Shaping a minibinder against a Legionella geestiana protein

A phenylalanine, next to a tyrosine near the end of the chain, marked one edge of a largely helical site on the target, a putative transcriptional regulator from Legionella geestiana. Computation supplied every structure and every verdict on whether binding rose, fell or held steady; nothing was measured.

Target sequence: MDPTVLPAAFAARLKDAMLACGHQSQRSTSGVCIHKLAEISGHSVQICRKYLRGETIPDPSKVLEIALKLGVAPGWLLFGELAGTFQIPPNSLVIDKTVLHHVFRRAVALCAVAPPSMNIPLFLSDLVNDLANLEVEDSQSERIVDIAFSSAKYFNVPLPAEA

Starting binder: QRRRRRRERRRRRRTIKMLKRLARKFMRKYKGKKLGKLAAAFFPAVSAALKISESAEVAIAVYKIIARRFERALLQ

In silico complex, binder last:
């Protein structure tokens, strides 16, 4: 295992988190505002350059502080995909229960009006999979489900090979 | 508060314009193929969904759902 990979990976995630918060900088070789990182971390600009160059990683308590101020999970910032990785099995998904319940409410209504040719189980399983892969605020999730169901009629357009 | 709402509305409008351009490009790419009726339904489905999407984030999410649905149809 190459010990230099961990600090470089931390630097990449730190940059991504800073860009997500709008802390880009055209003047910096790292692409992010080093002075903002110094403000967030309480460290000198010199130390923050080391973090961004992938030369060192802060103490875990400092990683927690930085992560909270950037709105990311500290475990993700420190470990990336390995933090809490383990493992949704390959044929599985994670979905919010309130979103899933709303999908079920709309599915019952769809069954009452859907044409007999509609593959409702496939439509629902594909929709749930797509919703599980989206990152949206909780307040918007039901609206997205509603709009997805309103578009259901367009998914049943017959292919032109028949007459 | 009012400035934030105006900025959000402008962002929504720009996003919907971009998504409609992407949808037209998608439709032109597949026009005339064996999925002609399916491809012809793509832009109406996107346009109807975007019309009722109240934010940029909702519009992007809904576009992804619709586009992925049509991609699956193309691969089957």

The binder had 76 residues, and every residue numbered above 100 here belongs to the target. The binder's second and third helices faced the target's aromatic Tyr154 and Phe155, its aliphatic Leu127, Leu134, Ile144 and Ile147, and its charged Asp126, Asp130 and Arg143. Each trial altered the baseline, the best design up to that point, and was compared with it.

1. The substitution p.Glu57Arg was predicted to diminish binding sharply. Glu57, in the binder's third helix, had only grazed the target's Gln140, and the variant could not be placed reliably. Reversing the charge may have been unfavorable, but so faint a contact did not explain the loss. Glu57 stayed.

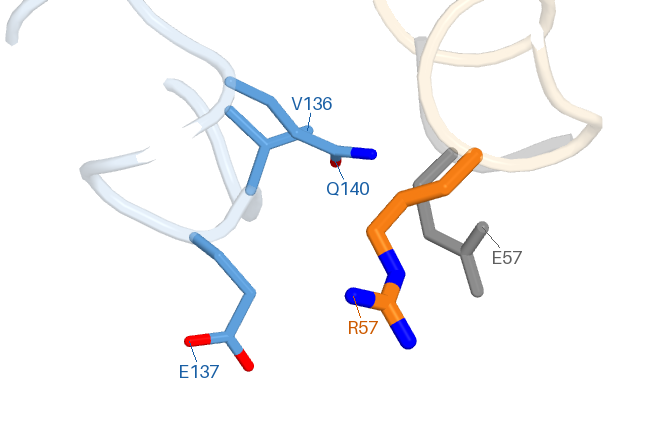
The site of p.Glu57Arg with Val136, Glu137 and Gln140, the old side chain in gray, the new in orange and target residues in blue. Dashes in these pictures mark polar contacts in a single prediction; some don't hold up in repeat predictions, and the text doesn't count them.

2. With p.Ala48His, the modelled interaction got stronger. Ala48, in the second helix, had scarcely reached the target's Tyr154, whereas histidine lay against that ring and hydrogen-bonded to Ser150. A polar ring probably suited a spot offering both an aromatic surface and a hydroxyl. His48 entered the baseline.

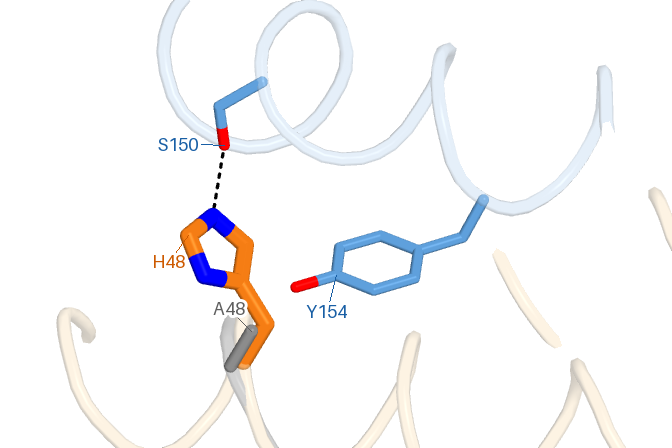
The substitution p.Ala48His beside the target's Ser150 and Tyr154.

3. Under p.Arg72Phe, the modelled interaction became much weaker. Arg72, late in the third helix, had formed salt bridges with the target's Asp126 and Asp130; phenylalanine merely brushed Leu122 and Asp126. The binder's Arg68 reached Asp130, while Ile65 left Leu134. Losing a positive partner for the acidic pair was the likely cost, and Arg72 was retained.

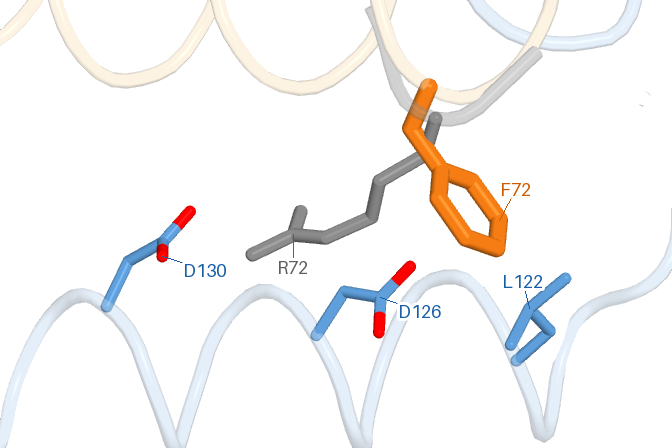
The substitution p.Arg72Phe with the target's Leu122, Asp126 and Asp130.

4. Together, p.Lys33Pro, p.Pro44Ala and p.Ile52Gln, all in the second helix, were predicted to boost binding. Position 33 stayed clear of the target, and Ala44 rested on Tyr154 as proline had. Gln52 kept the contact with Ile147 and made a backbone hydrogen bond to Arg143, also seen in the starting design. The binder's His48 gained a hydrogen bond to Tyr154, and Leu38 met Phe155. Removing a proline may have steadied the helix, but no substitution could be credited alone. All three were carried forward.

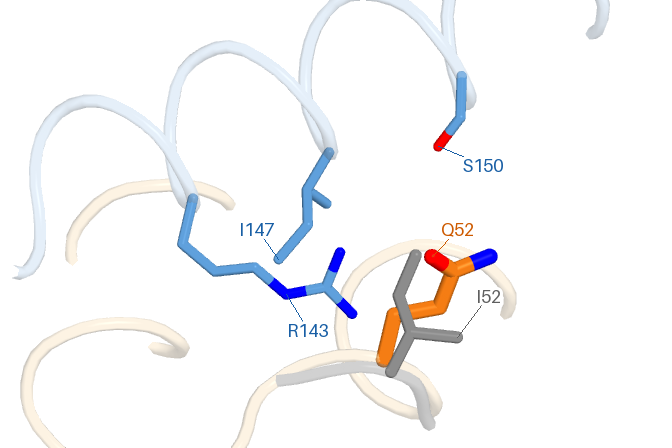
The substitution p.Ile52Gln among the target's Arg143, Ile147 and Ser150.

5. Combining p.His48Asn, p.Arg72Gly and p.Gln76Met was predicted to diminish binding greatly. Asn48 still touched the target's Tyr154 but traded histidine's hydrogen bonds to Ser150 and Tyr154 for one to Ser151. Gly72 gave up the salt bridges, and the terminal Met76 only skimmed Leu159. The result agreed with trial 3, though the blame could not be divided. The baseline stood.

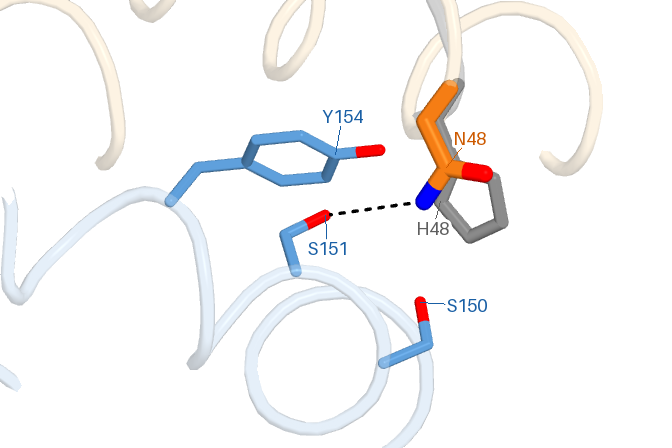
The substitution p.His48Asn near the target's Ser150, Ser151 and Tyr154.

6. The modelled interaction got far weaker with p.Leu38Val, p.Val62Trp and p.Phe70Met, and no trustworthy binding arrangement emerged. The binder's Leu38 and Phe70 had leaned on Phe155, and Val62 on Ile144 and Ile147. Tryptophan may have overfilled valine's space, or the other substitutions may have loosened the cover over Phe155. None was kept.

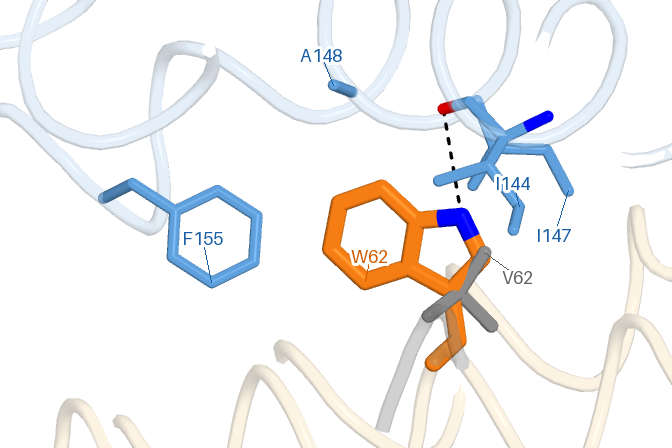
The site of p.Val62Trp with the target's Ile144, Ile147, Ala148 and Phe155.

7. The set p.Ala45Leu, p.Ala49Gln and p.Val58Phe was predicted to diminish binding heavily. In the second helix, Leu45 reached the target's Ser151 and Gln49 reached Ile147. In the third, Phe58 added Arg143 and Ile147 to valine's partners, Gln140 and Ile144. However, the binder shifted, parting Ala44 from Tyr154 and breaking His48's hydrogen bond to Ser150. The added bulk seemed to displace a better fit, and the set was dropped.

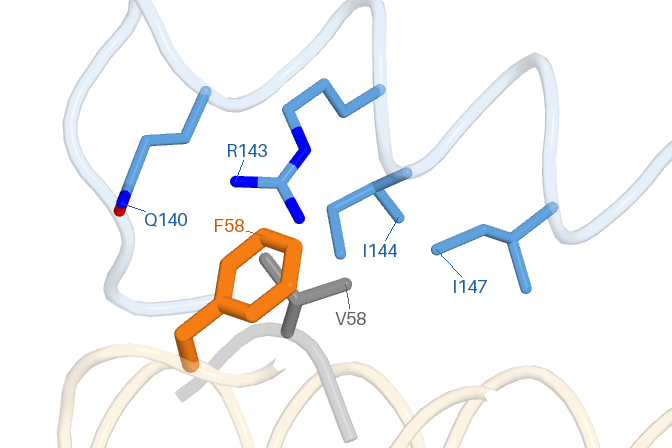
The substitution p.Val58Phe with the target's Gln140, Arg143, Ile144 and Ile147.

8. With p.Ala41Phe, p.Ala49Thr and p.Ala61Gly, the modelled interaction got weaker. Where the second helix's alanines had made only faint contact, Phe41 met the target's Tyr154 and Thr49 met Ile147 and Phe155. Gly61, lacking alanine's methyl group, nearly lost Leu134 and Ile144. The binder moved, and His48 bonded to Ser151 instead of Ser150 and Tyr154. The new contacts apparently did not repay the losses, so all three alanines remained.

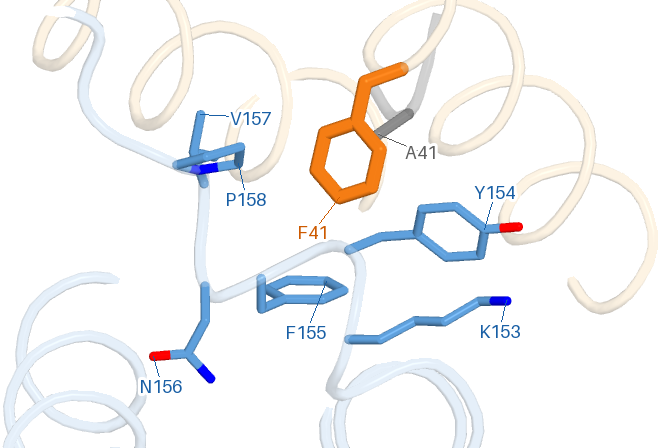
The substitution p.Ala41Phe beside the target's Lys153 to Pro158, including Tyr154 and Phe155.

9. A much weaker modelled interaction followed p.Ala45Phe, p.Ile65Phe and p.Arg69Ile. Phe45 pressed against the target's Ser150, Ser151 and Tyr154. Phe65 kept Leu127 but exchanged Leu134 for Phe123, Asp126 and Ala148, while Ile69 lost arginine's hydrogen bond to the Phe155 backbone. The binder again slid, losing His48's bonds to Ser150 and Tyr154. The new rings may have crowded the interface, and the baseline was left unchanged.

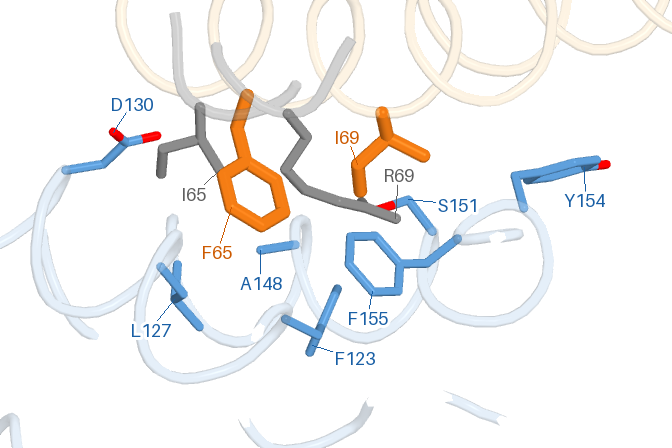
The substitutions p.Ile65Phe and p.Arg69Ile with target residues including Phe123, Leu127, Ala148 and Phe155.

10. On its own, p.Ile65Met was predicted to diminish binding. Ile65, midway along the third helix, had sat against the target's Leu127 and Leu134. Methionine instead touched Asp130, Ile144 and Phe155 in a repositioned complex, where His48 lost its bonds to Ser150 and Tyr154. Both side chains are hydrophobic, so isoleucine's compact, branched shape probably mattered. Ile65 was kept.

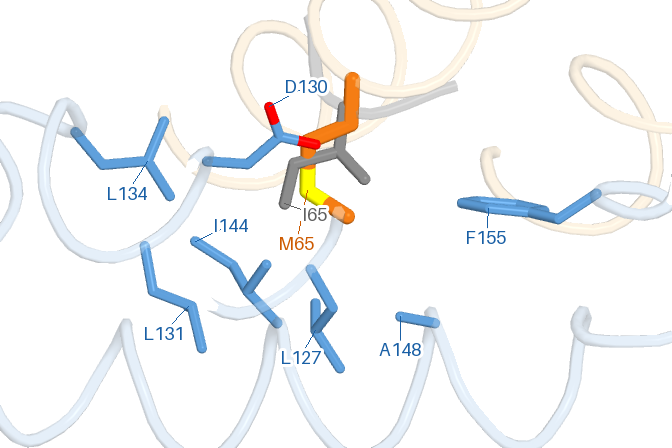
The substitution p.Ile65Met amid target residues including Leu127, Asp130, Leu134, Ile144 and Phe155.

11. The substitution p.Ala73Leu was predicted to boost binding. Near the end of the third helix, leucine touched the target's Phe155 as alanine had, but offered more nonpolar surface. The binder's Phe42 and Ala45 also closed on Phe155, and Ala45 on Tyr154, although Arg69 lost its bond to the Phe155 backbone. Fuller burial of that ring plausibly explained the gain. Leu73 joined the baseline.

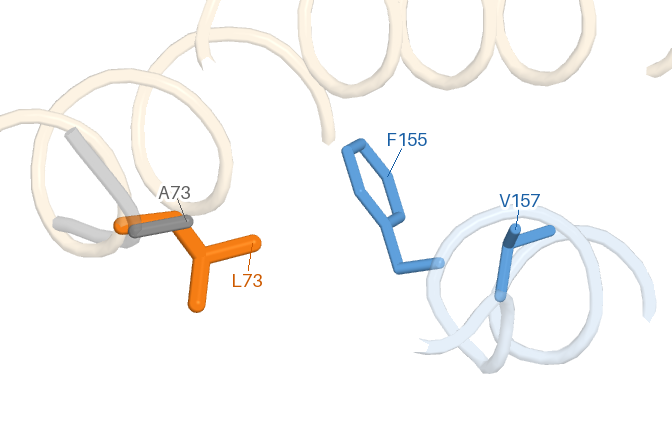
The substitution p.Ala73Leu next to the target's Phe155 and Val157.

12. Predicted binding was essentially unchanged by p.Glu54Asn. Glu54, in the loop between the contacting helices, had formed a salt bridge with the target's Arg143. Asparagine kept the contact without the charge, and the binder's Gln52 lost a hydrogen bond to Arg143 while Val58 moved against it. This salt bridge appeared dispensable, but without a gain the baseline kept Glu54.

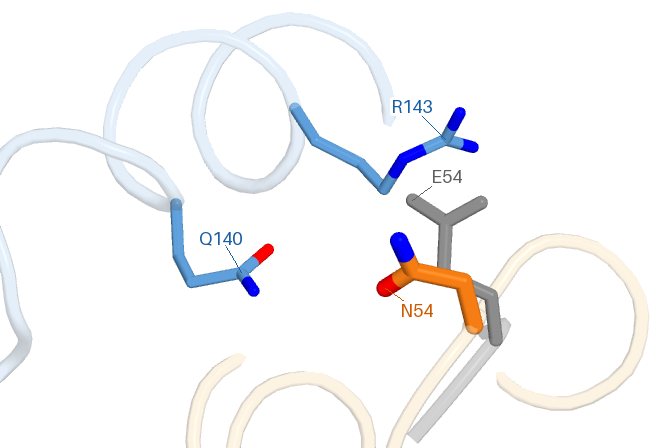
The substitution p.Glu54Asn with the target's Gln140 and Arg143.

13. When p.Ala61Gln, p.Arg72Gly and p.Leu73Phe were made in the third helix, the modelled interaction got far weaker. Gln61 added the target's Val136 to alanine's contacts, Gly72 abandoned the aspartates, and Phe73 left Phe155 for Leu159. The binder shifted, pulling Leu38, Ala41 and Phe42 off Phe155. A new salt bridge from Arg69 to Asp126 evidently did not compensate. All three were discarded.

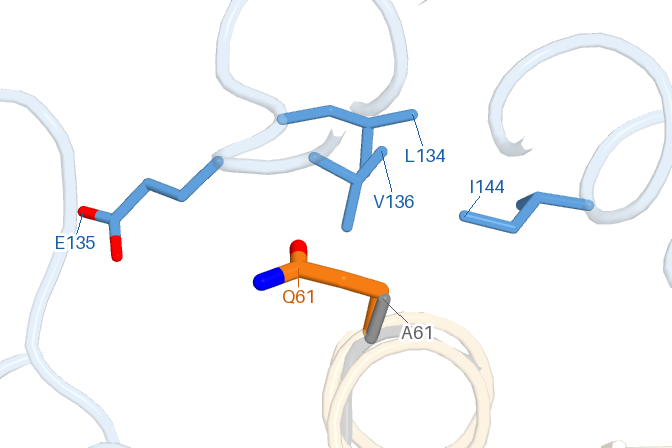
The substitution p.Ala61Gln, with the old binder laid onto the new pose, beside the target's Leu134, Glu135, Val136 and Ile144.

14. The combination p.Lys37Ile, p.Glu57Ala and p.Arg68Asn was predicted to diminish binding steeply. Ile37, in the second helix, found the target's Val157, Ala57 remained at the fringe of Gln140, and Asn68 hydrogen-bonded to Asp130, which arginine had lain against. The binder's Leu38 and Ala41 lost Phe155, and His48 lost its bond to Tyr154. Those losses, or the removal of a positive charge near Asp130, could have been responsible. The baseline held.

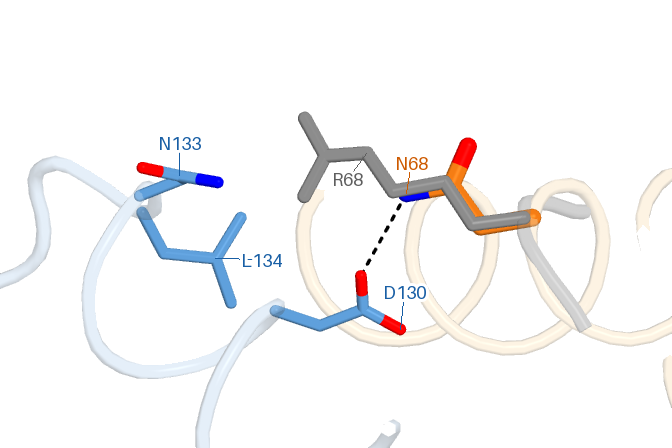
The substitution p.Arg68Asn near the target's Asp130, Asn133 and Leu134.

15. With p.Lys37Ile, p.Phe42Tyr and p.Ala44Leu in the second helix, the modelled interaction weakened greatly, and the binder's placement became uncertain. Lys37 had lacked a lasting partner in the baseline, Phe42 had touched the target's Phe155, and Ala44 had touched Tyr154. Tyrosine may have put a hydroxyl into nonpolar surroundings, but Ile37 had also been present in trial 14, and the cause remained unresolved. None was adopted.

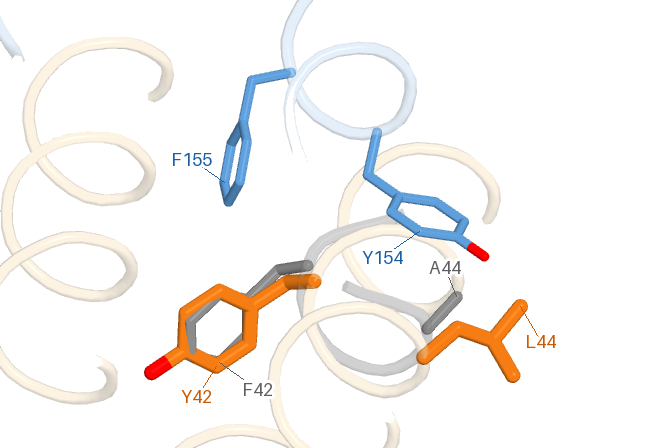
The sites of p.Ala44Leu and p.Phe42Tyr with the target's Tyr154 and Phe155.

16. The modelled interaction held roughly steady with p.Ala44Tyr. Tyrosine lay against the target's Tyr154 just as alanine had, suggesting that position 44 had room for a large side chain but little use for one. Ala44 remained in the baseline.

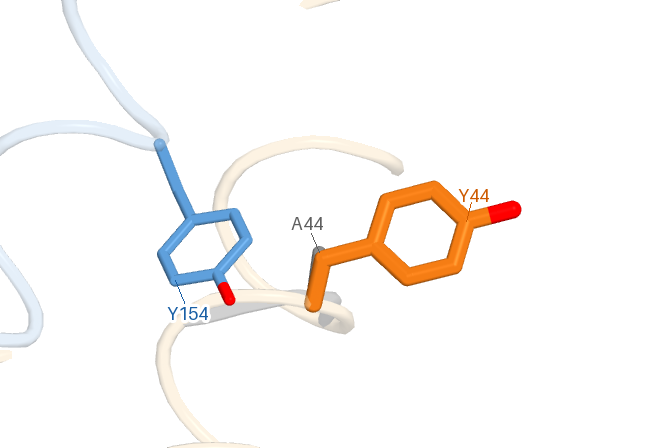
The substitution p.Ala44Tyr beside the target's Tyr154.

17. The substitution p.Arg69Asp was predicted to diminish binding severely. Arg69, in the third helix, had stretched across the target's Phe123 and Phe155. Aspartate kept only Phe155 and brought a negative charge close to Asp126 and Asp130, while the binder's Leu38, Ala41 and Phe42 came away from Phe155. Repulsion and the shorter reach probably both contributed. Arg69 stayed.

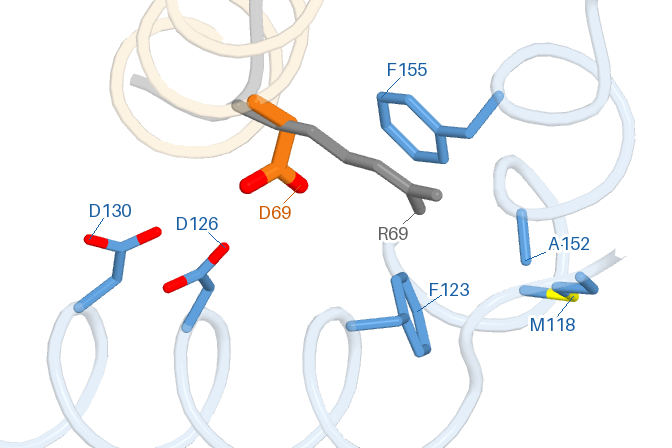
The substitution p.Arg69Asp with target residues including Phe123, Asp126, Asp130 and Phe155.

18. After p.Val58Ile, predicted binding was about the same. Isoleucine preserved valine's contacts with the target's Gln140 and Ile144 and also reached Arg143. The binder's Arg69 gained a hydrogen bond to the Ala152 backbone, while Gln52 lost one to Arg143. The extra carbon seemed to fit without benefit, so Val58 was retained.

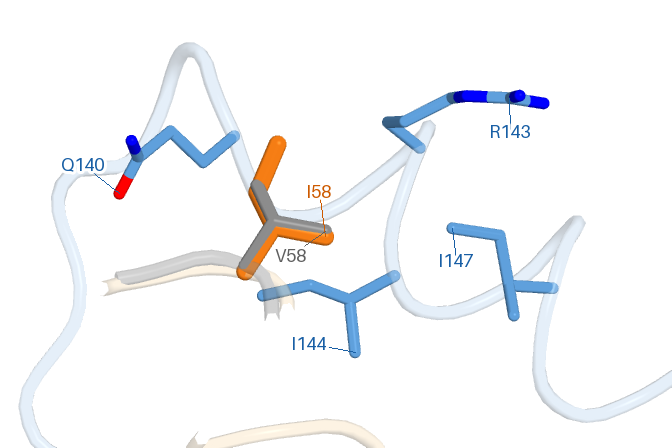
The substitution p.Val58Ile among the target's Gln140, Arg143, Ile144 and Ile147.

19. Making p.Glu8Arg, p.Ala44Lys and p.Glu54Asp left the modelled interaction much as it was. Position 8, in the first helix, stayed away from the target, and Lys44 maintained the contact with Tyr154. The shorter Asp54 hardly reached Arg143 and lost the salt bridge, reinforcing trial 12. The baseline did not change.

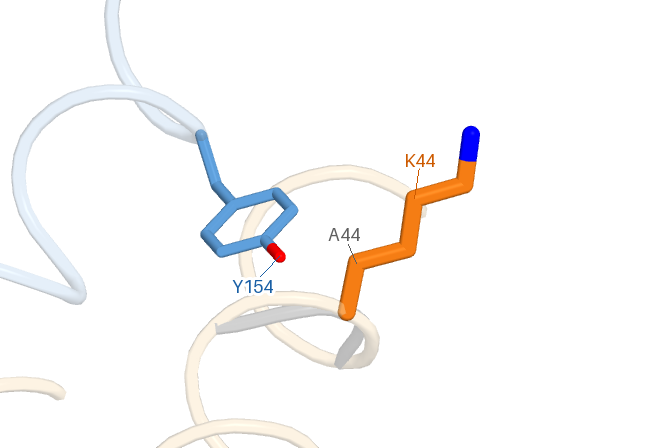
The substitution p.Ala44Lys next to the target's Tyr154.

The best design overall came from trial 11 and carried p.Lys33Pro, p.Pro44Ala, p.Ala48His, p.Ile52Gln and p.Ala73Leu. Its interface was modelled with confidence, and it was predicted to bind far more strongly than the starting design.

Final binder: QRRRRRRERRRRRRTIKMLKRLARKFMRKYKGPKLGKLAAAFFAAVSHALKQSESAEVAIAVYKIIARRFERLLLQ

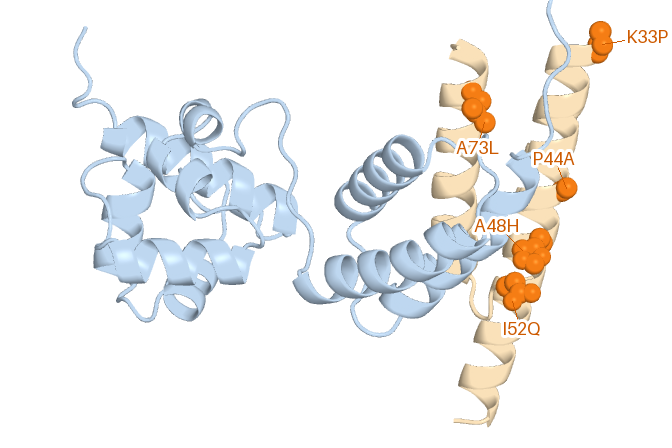
The whole final complex, with the target in pale blue, the binder in pale orange and side chains that differ from the start as orange spheres.

The predictions favored a binder that enclosed the target's Phe155 with nonpolar side chains, here Leu38, Ala41, Phe42, Ala45, Ile66, Phe70 and Leu73. Beside these, they favored histidine at binder position 48, lying against Tyr154 and hydrogen-bonding to it and to Ser150. The target's leucines and isoleucines were best met by compact hydrophobic residues: valine or isoleucine at 58, alanine at 61, valine at 62 and isoleucine at 65. Near Asp126 and Asp130, the predictions favored arginine at 72 for salt bridges and at 69 for its reach over the phenylalanines. Positions 44 and 54 were more forgiving.

The changes to avoid were removing Arg72, placing an acid at 69, and introducing arginine at 57 or methionine at 65. Bulky residues at 45, 58, 62 and 65 also accompanied large predicted losses, though only in combinations. Above all, the predictions disfavored new contacts that came at the price of the fit around Tyr154 and Phe155.